Side-chain substitutions in a minibinder against Dictyoglomus rubrerythrin

The surface of Dictyoglomus rubrerythrin covered by this 92-residue minibinder comprised the N-terminal segment, several helical stretches and a loop, with aromatic, aliphatic and charged side chains lying close together. All structures and binding outcomes here came from computation rather than measurement.

Target sequence: MLRMFSSQDLLEMAMHIEEEGERFYKLMESKVEDENLKRLFNYLAVEEQRHALTFKEIYSQIEKEGFISAYPDEEANKYLHAFVDSQVFIDWDKLSSRTVWNLMEVLDLAIGLEKDSILFYYEMEKYIPEKDKVVLHEIIKQEKAHLSQLTEFKKGIKS

Starting binder sequence: MSEVEETIEKIKEGIKEGKSPQEIFEENKDFLIENPESLLEIMEALLDDDEELKKSAREQYEDIPKNPRVRLSFGALLFFKVVAVIKKIQAQ

This is the structural model for those sequences.
């Protein structure tokens, strides 16, 4: 029988999404010259790292309570890494292009990342324990605030 | 032969050749990303010999909201899971 997504599978995926997001914001920070935008990207990288640790903590708690997915399978567990490496959320090959320096493009990529994370986490809610949904909703709220900060910054440069 | 049927045959051959789920997805990435609704047809074709797994894949896919971005992300996760299971069965 093909098993449903376990909460452990999706929490591991969420940790990877946040780690890739941290890496993204650190890269973007290094590519922009505007000091206010550098500070925003650094702040967002720290926030993504904090979210990854929050997901890791929830994952740890599930293990302690014995809700581990039955029969861990090394090949099946590799599908989560293949998903992240397939660049569905972040296309690292495209970002390696030296033309990524366009400020509007950088902001649009960041906005897209926040939107994709919000959508993923809303669906993820179905698969996590009830007691952890409050924390997930708080992360979603923070991702929405990040989206607003990026959108407001983009409006400010249109002058 | 339709583009979906061509993609199914490429994926079947990739599994037979021992390619990783990542290699298989990457070779078909443009089609899969642009056509997330085709993921169910593809998975059912890959599982044609196992009615219980085919039924399970259909039930899980149909439970995903119809929003294209959600179908892409969760559909791709389900696809990788299906490929991994097939490779495990074939290794036995």
């Amino acid at each position: 029988m093909l098993r449903m997504f376990s909460s452990q599978d999706l929490l591991e995926m969420a940790m990877h999404i946040e780690e890739e997001g941290e890496r993204f914001y650190k890269l973007m920070e290094s590519k922009v010259e505007d000091e206010n935008l550098k500070r925003l990207f650094n702040y967002l990288a720290v926030e993504e790292q904090r979210h990854a640790l929050t997901f890791k903590e929830i994952y740890s708690q599930i293990e302690k309570e014995g809700f581990i997915s039955a029969y861990p399978d090394e090949e099946a567990n590799k599908y989560l890494h293949a998903f992240v490496d397939s660049q569905v959320f972040i296309d690292w090959d495209k970002l390696s292009s030296r033309t990524v320096w366009n400020l509007m493009e950088v902001l649009d990529l960041a906005i897209g990342l926040e939107k994709d994370s919000i959508l993923f986490y809303y669906e993820m809610e179905k698969y996590i324990p009830e007691k952890d949904k409050v924390v997930l909703h708080e992360i979603i709220k923070q991702e929405k605030a990040h989206l607003s900060q990026l959108t407001e910054f983009k409006k400010g440069i249109k002058s | 032969m339709s583009e979906v049927e061509e993609t199914i045959e490429k994926i079947k051959e990739g599994i037979k050749e021992g390619k990783s789920p990542q290699e298989i997805f990457e070779e078909n990435k443009d089609f899969l990303i642009e056509n997330p609704e085709s993921l169910l047809e593809i998975m059912e074709a890959l599982l044609d010999d196992d009615e219980e797994l085919k039924k399970s894949a259909r039930e899980q896919y149909e439970d995903i909201p119809k929003n294209p971005r959600v179908r892409l992300s969760f559909g791709a996760l389900l696809f990788f899971k299906v490929v991994a299971v097939i490779k495990k069965i074939q290794a036995q």

Binder helix 5 supplied most of the interface, joined by helices 2 and 4. Each trial was made from, and compared with, the template, meaning the best design up to that point.

When trial 1 introduced serine 73 to phenylalanine in helix 5, predicted binding tightened. Serine had touched target Phe89 and Phe120; the ring kept both and also reached Val88 and Asp116, probably filling a largely hydrophobic space more completely. This variant became the template.

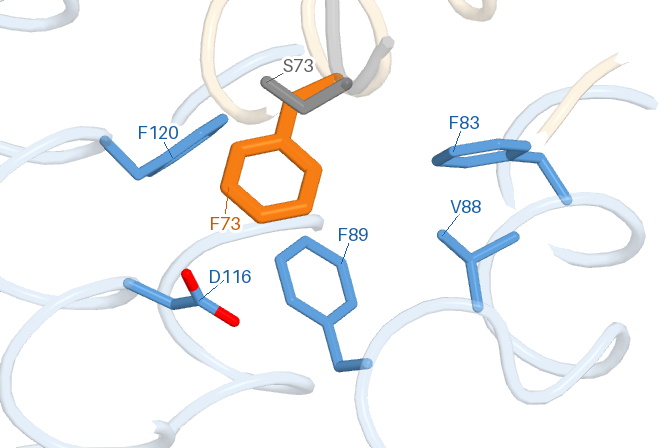
Serine 73 to phenylalanine (old side chain gray, new orange), with target Phe83, Val88, Phe89, Asp116 and Phe120 in blue. Only one of the repeated predictions is pictured each time, with dashes for its possible hydrogen bonds; only those that persist from model to model count as bonds in the text.

Under trial 2's substitution, leucine 77 to methionine, the modelled interaction was favoured. Leucine, a turn further along helix 5, had rested against target Phe5, Met13, Leu80 and Phe83. Methionine retained these and added Leu10 and Phe120, suggesting that an unbranched, flexible chain fitted this nonpolar cluster better. The substitution was carried forward.

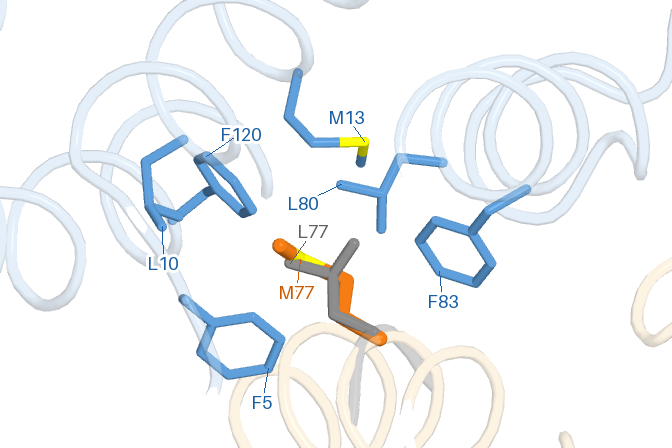
Leucine 77 to methionine, with target Phe5, Leu10, Met13, Phe83 and Phe120.

Given lysine 81 to aspartate, the trial 3 variant was expected to bind far less well than the template. From helix 5, lysine had formed a salt bridge with target Asp9 and a hydrogen bond to the Met4 backbone. The variant could not be placed reliably on the target, perhaps because a short acid could replace neither bond and might repel Asp9. Lysine stayed.

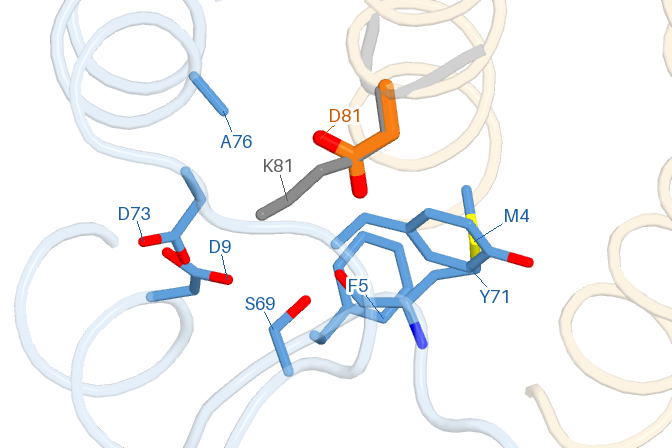
Lysine 81 to aspartate, overlaid on the template's pose, with target Met4, Asp9 and Ala76.

Introducing phenylalanine 74 to methionine in trial 4 gave much looser predicted binding. The helix 5 ring had contacted target Leu10, Phe120 and Glu123, and methionine exchanged Leu10 for Phe5. A broad, rigid ring may have suited the site better, although the contact shifts did not explain so large a loss. The template was unchanged.

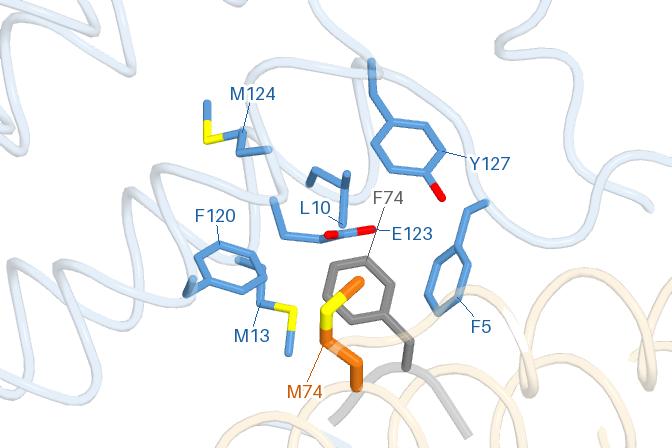
Phenylalanine 74 to methionine, with target Phe5, Leu10, Phe120 and Glu123.

Under trial 5's pair, isoleucine 33 to phenylalanine and lysine 81 to glutamate, the computed interaction was strongly disfavoured. Binder Ile33, in helix 2, had made no consistent contact, whereas binder Lys81 had paired with target Asp9. No dependable binding arrangement emerged. Charge reversal was a plausible cause, but neither substitution was isolated, and both were dropped.

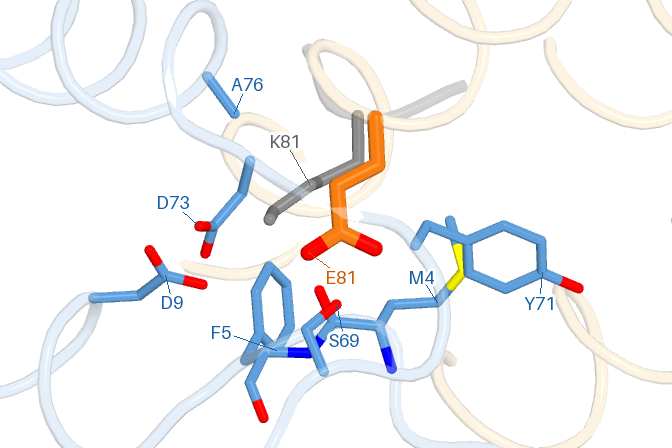
Lysine 81 to glutamate, overlaid on the template's pose, with target Met4, Asp9 and Asp73.

Given phenylalanine 73 to tyrosine, trial 6 fell far short of the template in expected binding. Tyrosine still met target Val88 and Phe89 but lost Asp116 and Phe120. Its hydroxyl was presumably hard to accommodate among hydrophobic neighbours and displaced the ring. Phenylalanine was retained.

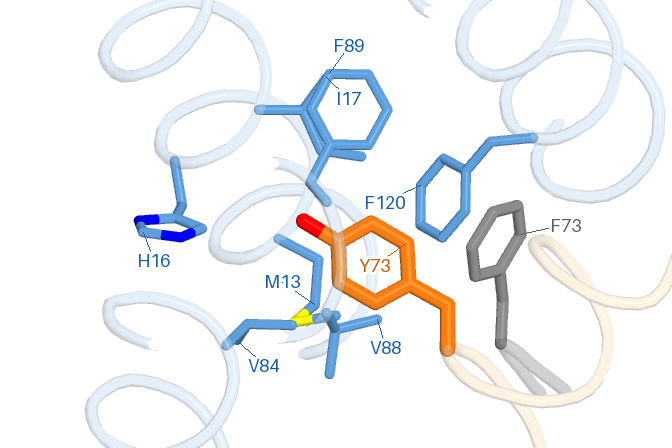
Phenylalanine 73 to tyrosine, with target Met13, His16, Val88, Phe89 and Phe120.

When trial 7 introduced phenylalanine 25 to methionine in helix 2, modelled binding became much looser. Phenylalanine had lain against target Ser86 and Val88, while methionine only grazed Ala82 and Phe83. Binder Lys29 also lost its hydrogen bond to the target Ser86 backbone, so the ring may have helped seat this helix. The variant was set aside.

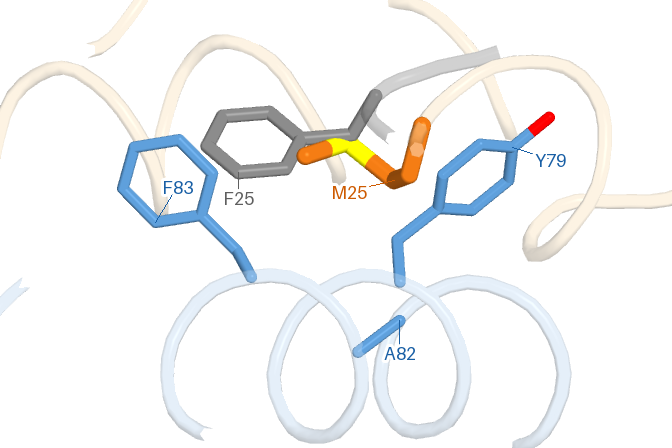
Phenylalanine 25 to methionine, with the old binder overlaid on the new pose beside target Tyr79, Ala82 and Phe83.

Under arginine 69 to isoleucine, in trial 8, the predicted interaction was heavily disfavoured. Arginine, early in helix 5, had formed a salt bridge with target Asp116. Isoleucine offered neither the charge nor the reach, which may explain why the binder's placement became uncertain. Arginine remained.

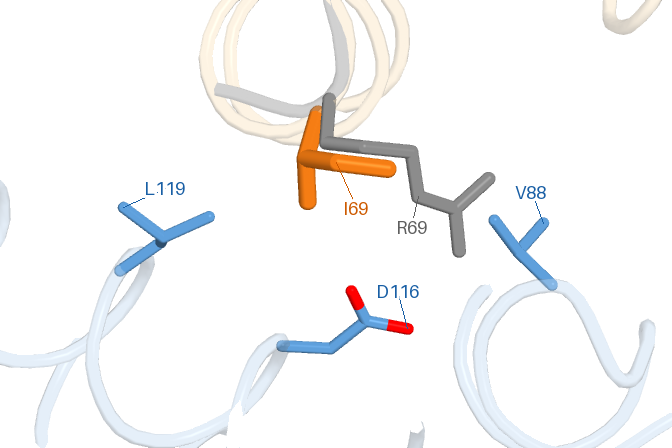
Arginine 69 to isoleucine, with target Val88, Asp116 and Leu119.

Given aspartate 63 to tryptophan and lysine 81 to asparagine, the trial 9 variant was expected to trail the template by a wide margin. Binder Asp63, in helix 4, had sat near the like-charged target Glu123 but held target Lys126 through a salt bridge and a backbone hydrogen bond. The pair removed the charged partners of target Lys126 and Asp9, and no trustworthy complex resulted. Their effects could not be separated, and neither was kept.

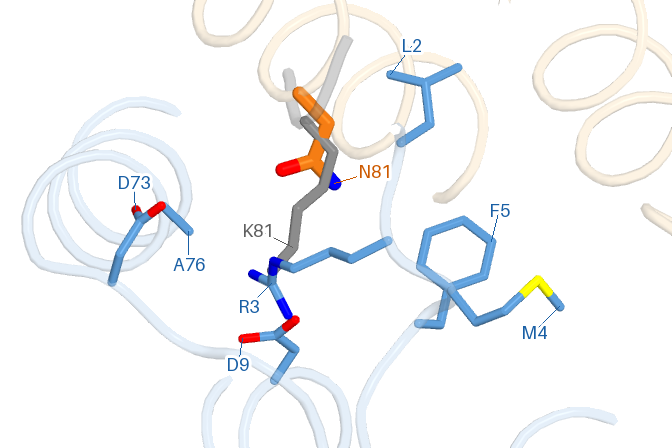
Lysine 81 to asparagine, with target Arg3, Met4, Phe5 and Asp9.

Introducing glutamate 26 to tyrosine and alanine 76 to leucine in trial 10 gave much tighter predicted binding. In helix 2, glutamate had hydrogen-bonded to target Ser86; tyrosine instead lay against Asp85 and hydrogen-bonded to its backbone and to Gln87. In helix 5, leucine touched target Phe83, as alanine had. Binder Gln22 gained a hydrogen bond to target Asp85, and binder Lys29 a salt bridge with target Asp91. Removing an acid from this acidic edge, covering target Phe83 more fully, or both could have helped. The pair entered the template together.

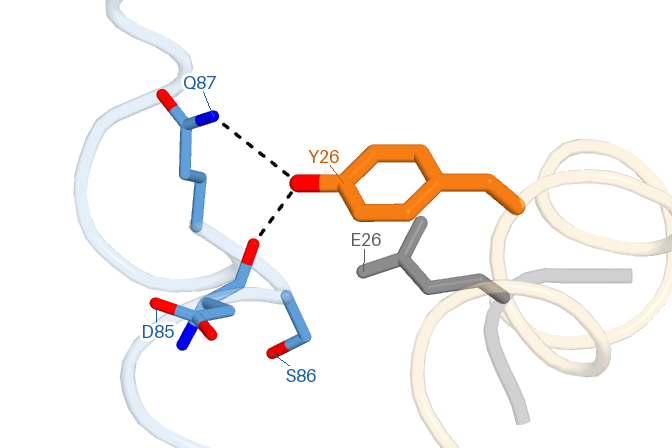
Glutamate 26 to tyrosine, with target Asp85, Ser86 and Gln87.

Under leucine 76 to valine and phenylalanine 80 to tyrosine, in trial 11, the modelled interaction was strongly disfavoured. Valine still touched target Phe83. Tyrosine, also in helix 5, kept target Tyr79, Ala82 and Phe83 and turned a Ser86 contact into a hydrogen bond. However, binder Gln22 and Lys29 lost their recently gained polar bonds. Either the smaller side chain or the added hydroxyl might have disturbed the fit, and both substitutions were discarded.

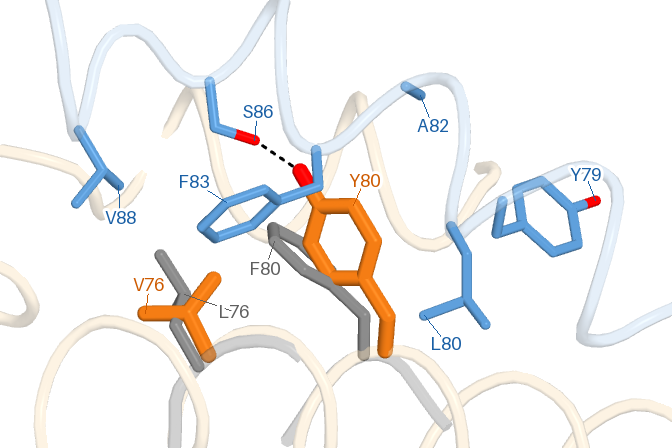
Leucine 76 to valine and phenylalanine 80 to tyrosine, with target Tyr79, Ala82, Phe83 and Ser86.

Given phenylalanine 80 to aspartate, trial 12 fell far below the template in expected binding. The ring had covered target Tyr79, Ala82, Phe83 and Ser86, whereas aspartate reached only Tyr79. Lost packing and a charge against a mostly nonpolar face were the likely costs. The template stood.

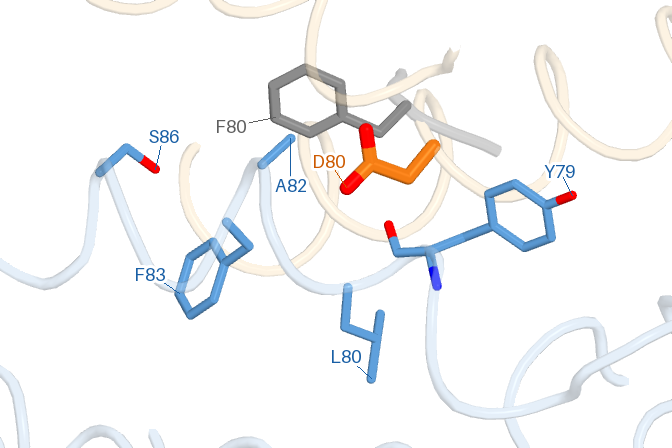
Phenylalanine 80 to aspartate, with target Tyr79, Ala82, Phe83 and Ser86.

When trial 13 introduced glutamine 60 to tryptophan in helix 4, computed binding loosened greatly. Glutamine had hydrogen-bonded to the target Leu2 backbone and touched Met4. Tryptophan met target Met4 and Phe5 but lacked that bond, and binder Leu53 and Ser56 lost their respective packing and hydrogen bond with target Leu2. The bulky ring probably dislodged the target's N-terminus. Glutamine was kept.

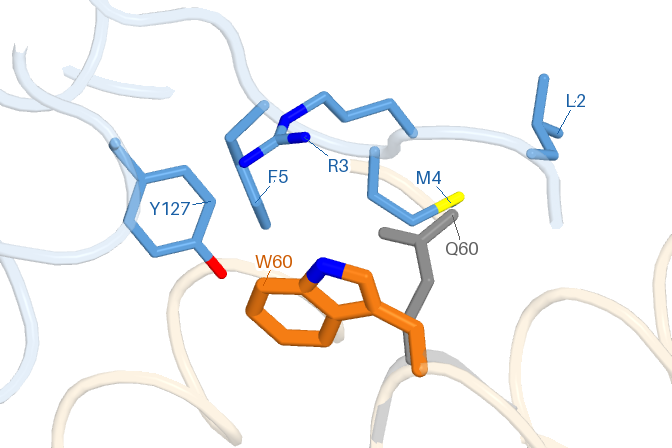
Glutamine 60 to tryptophan, with target Leu2, Met4, Phe5 and Tyr127.

Under arginine 69 to glutamine, in trial 14, the predicted interaction was sharply disfavoured. Arginine had paired with target Asp116 and leaned on Leu119; with glutamine, the binder found no well-defined position. Together with the isoleucine result, this suggested that polarity could not stand in for a long, positively charged chain. The substitution was dropped.

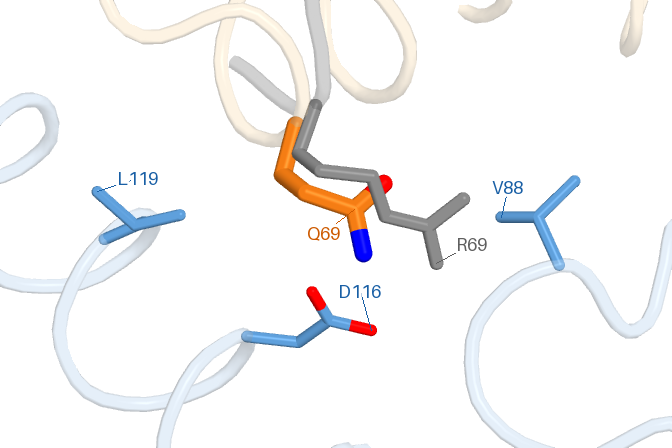
Arginine 69 to glutamine, overlaid on the template's pose, with target Val88, Asp116 and Leu119.

Given phenylalanine 73 to leucine, the trial 15 variant was expected to fall far short of the template in binding. Leucine held target Val88 and Phe89 but gave up Phe83, Asp116 and Phe120. With serine and tyrosine also ranking below phenylalanine, the site appeared to prefer a full ring without a polar tip. Leucine was not adopted.

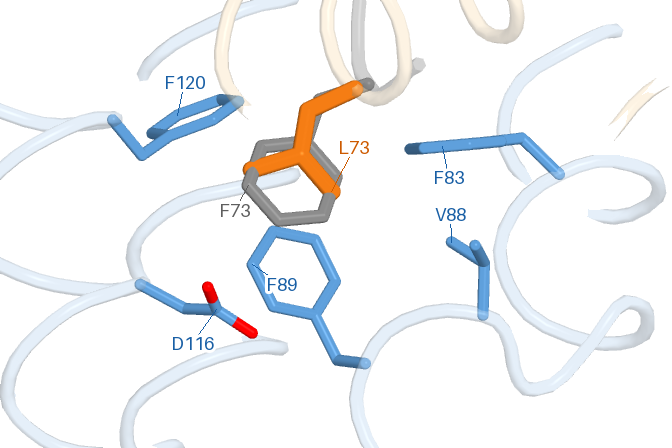
Phenylalanine 73 to leucine, with target Phe83, Val88, Phe89, Asp116 and Phe120.

The best design was that of trial 10, combining glutamate 26 to tyrosine, serine 73 to phenylalanine, alanine 76 to leucine and leucine 77 to methionine. It was predicted to bind far better than the starting design, with a confidently modelled interface.

Final binder sequence: MSEVEETIEKIKEGIKEGKSPQEIFYENKDFLIENPESLLEIMEALLDDDEELKKSAREQYEDIPKNPRVRLFFGLMLFFKVVAVIKKIQAQ

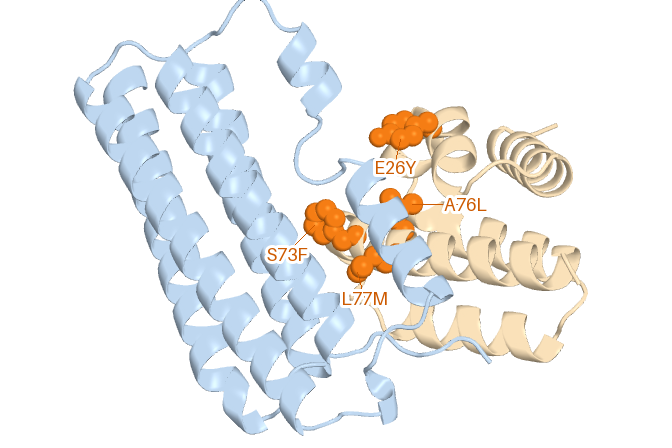
The final complex, with the target pale blue, the binder pale orange and side chains differing from the start as orange spheres.

Against this target, the predictions favoured a hydrophobic face on binder helix 5: phenylalanines at 73, 74 and 80 and a flexible methionine at 77, covering the target cluster of Phe5, Phe83, Phe89 and Phe120. They favoured long, positive side chains at either end, with binder Arg69 facing target Asp116 and binder Lys81 reaching the target's N-terminal backbone. On the binder's flanks they preferred a ring at 25, a hydrogen-bonding glutamine at 60, and Tyr26, which was tested only together with Leu76. They argued against acids at binder positions 80 and 81, neutral residues at 69, a hydroxyl or smaller side chain at 73, methionine at 25 or 74, and a bulky ring at 60.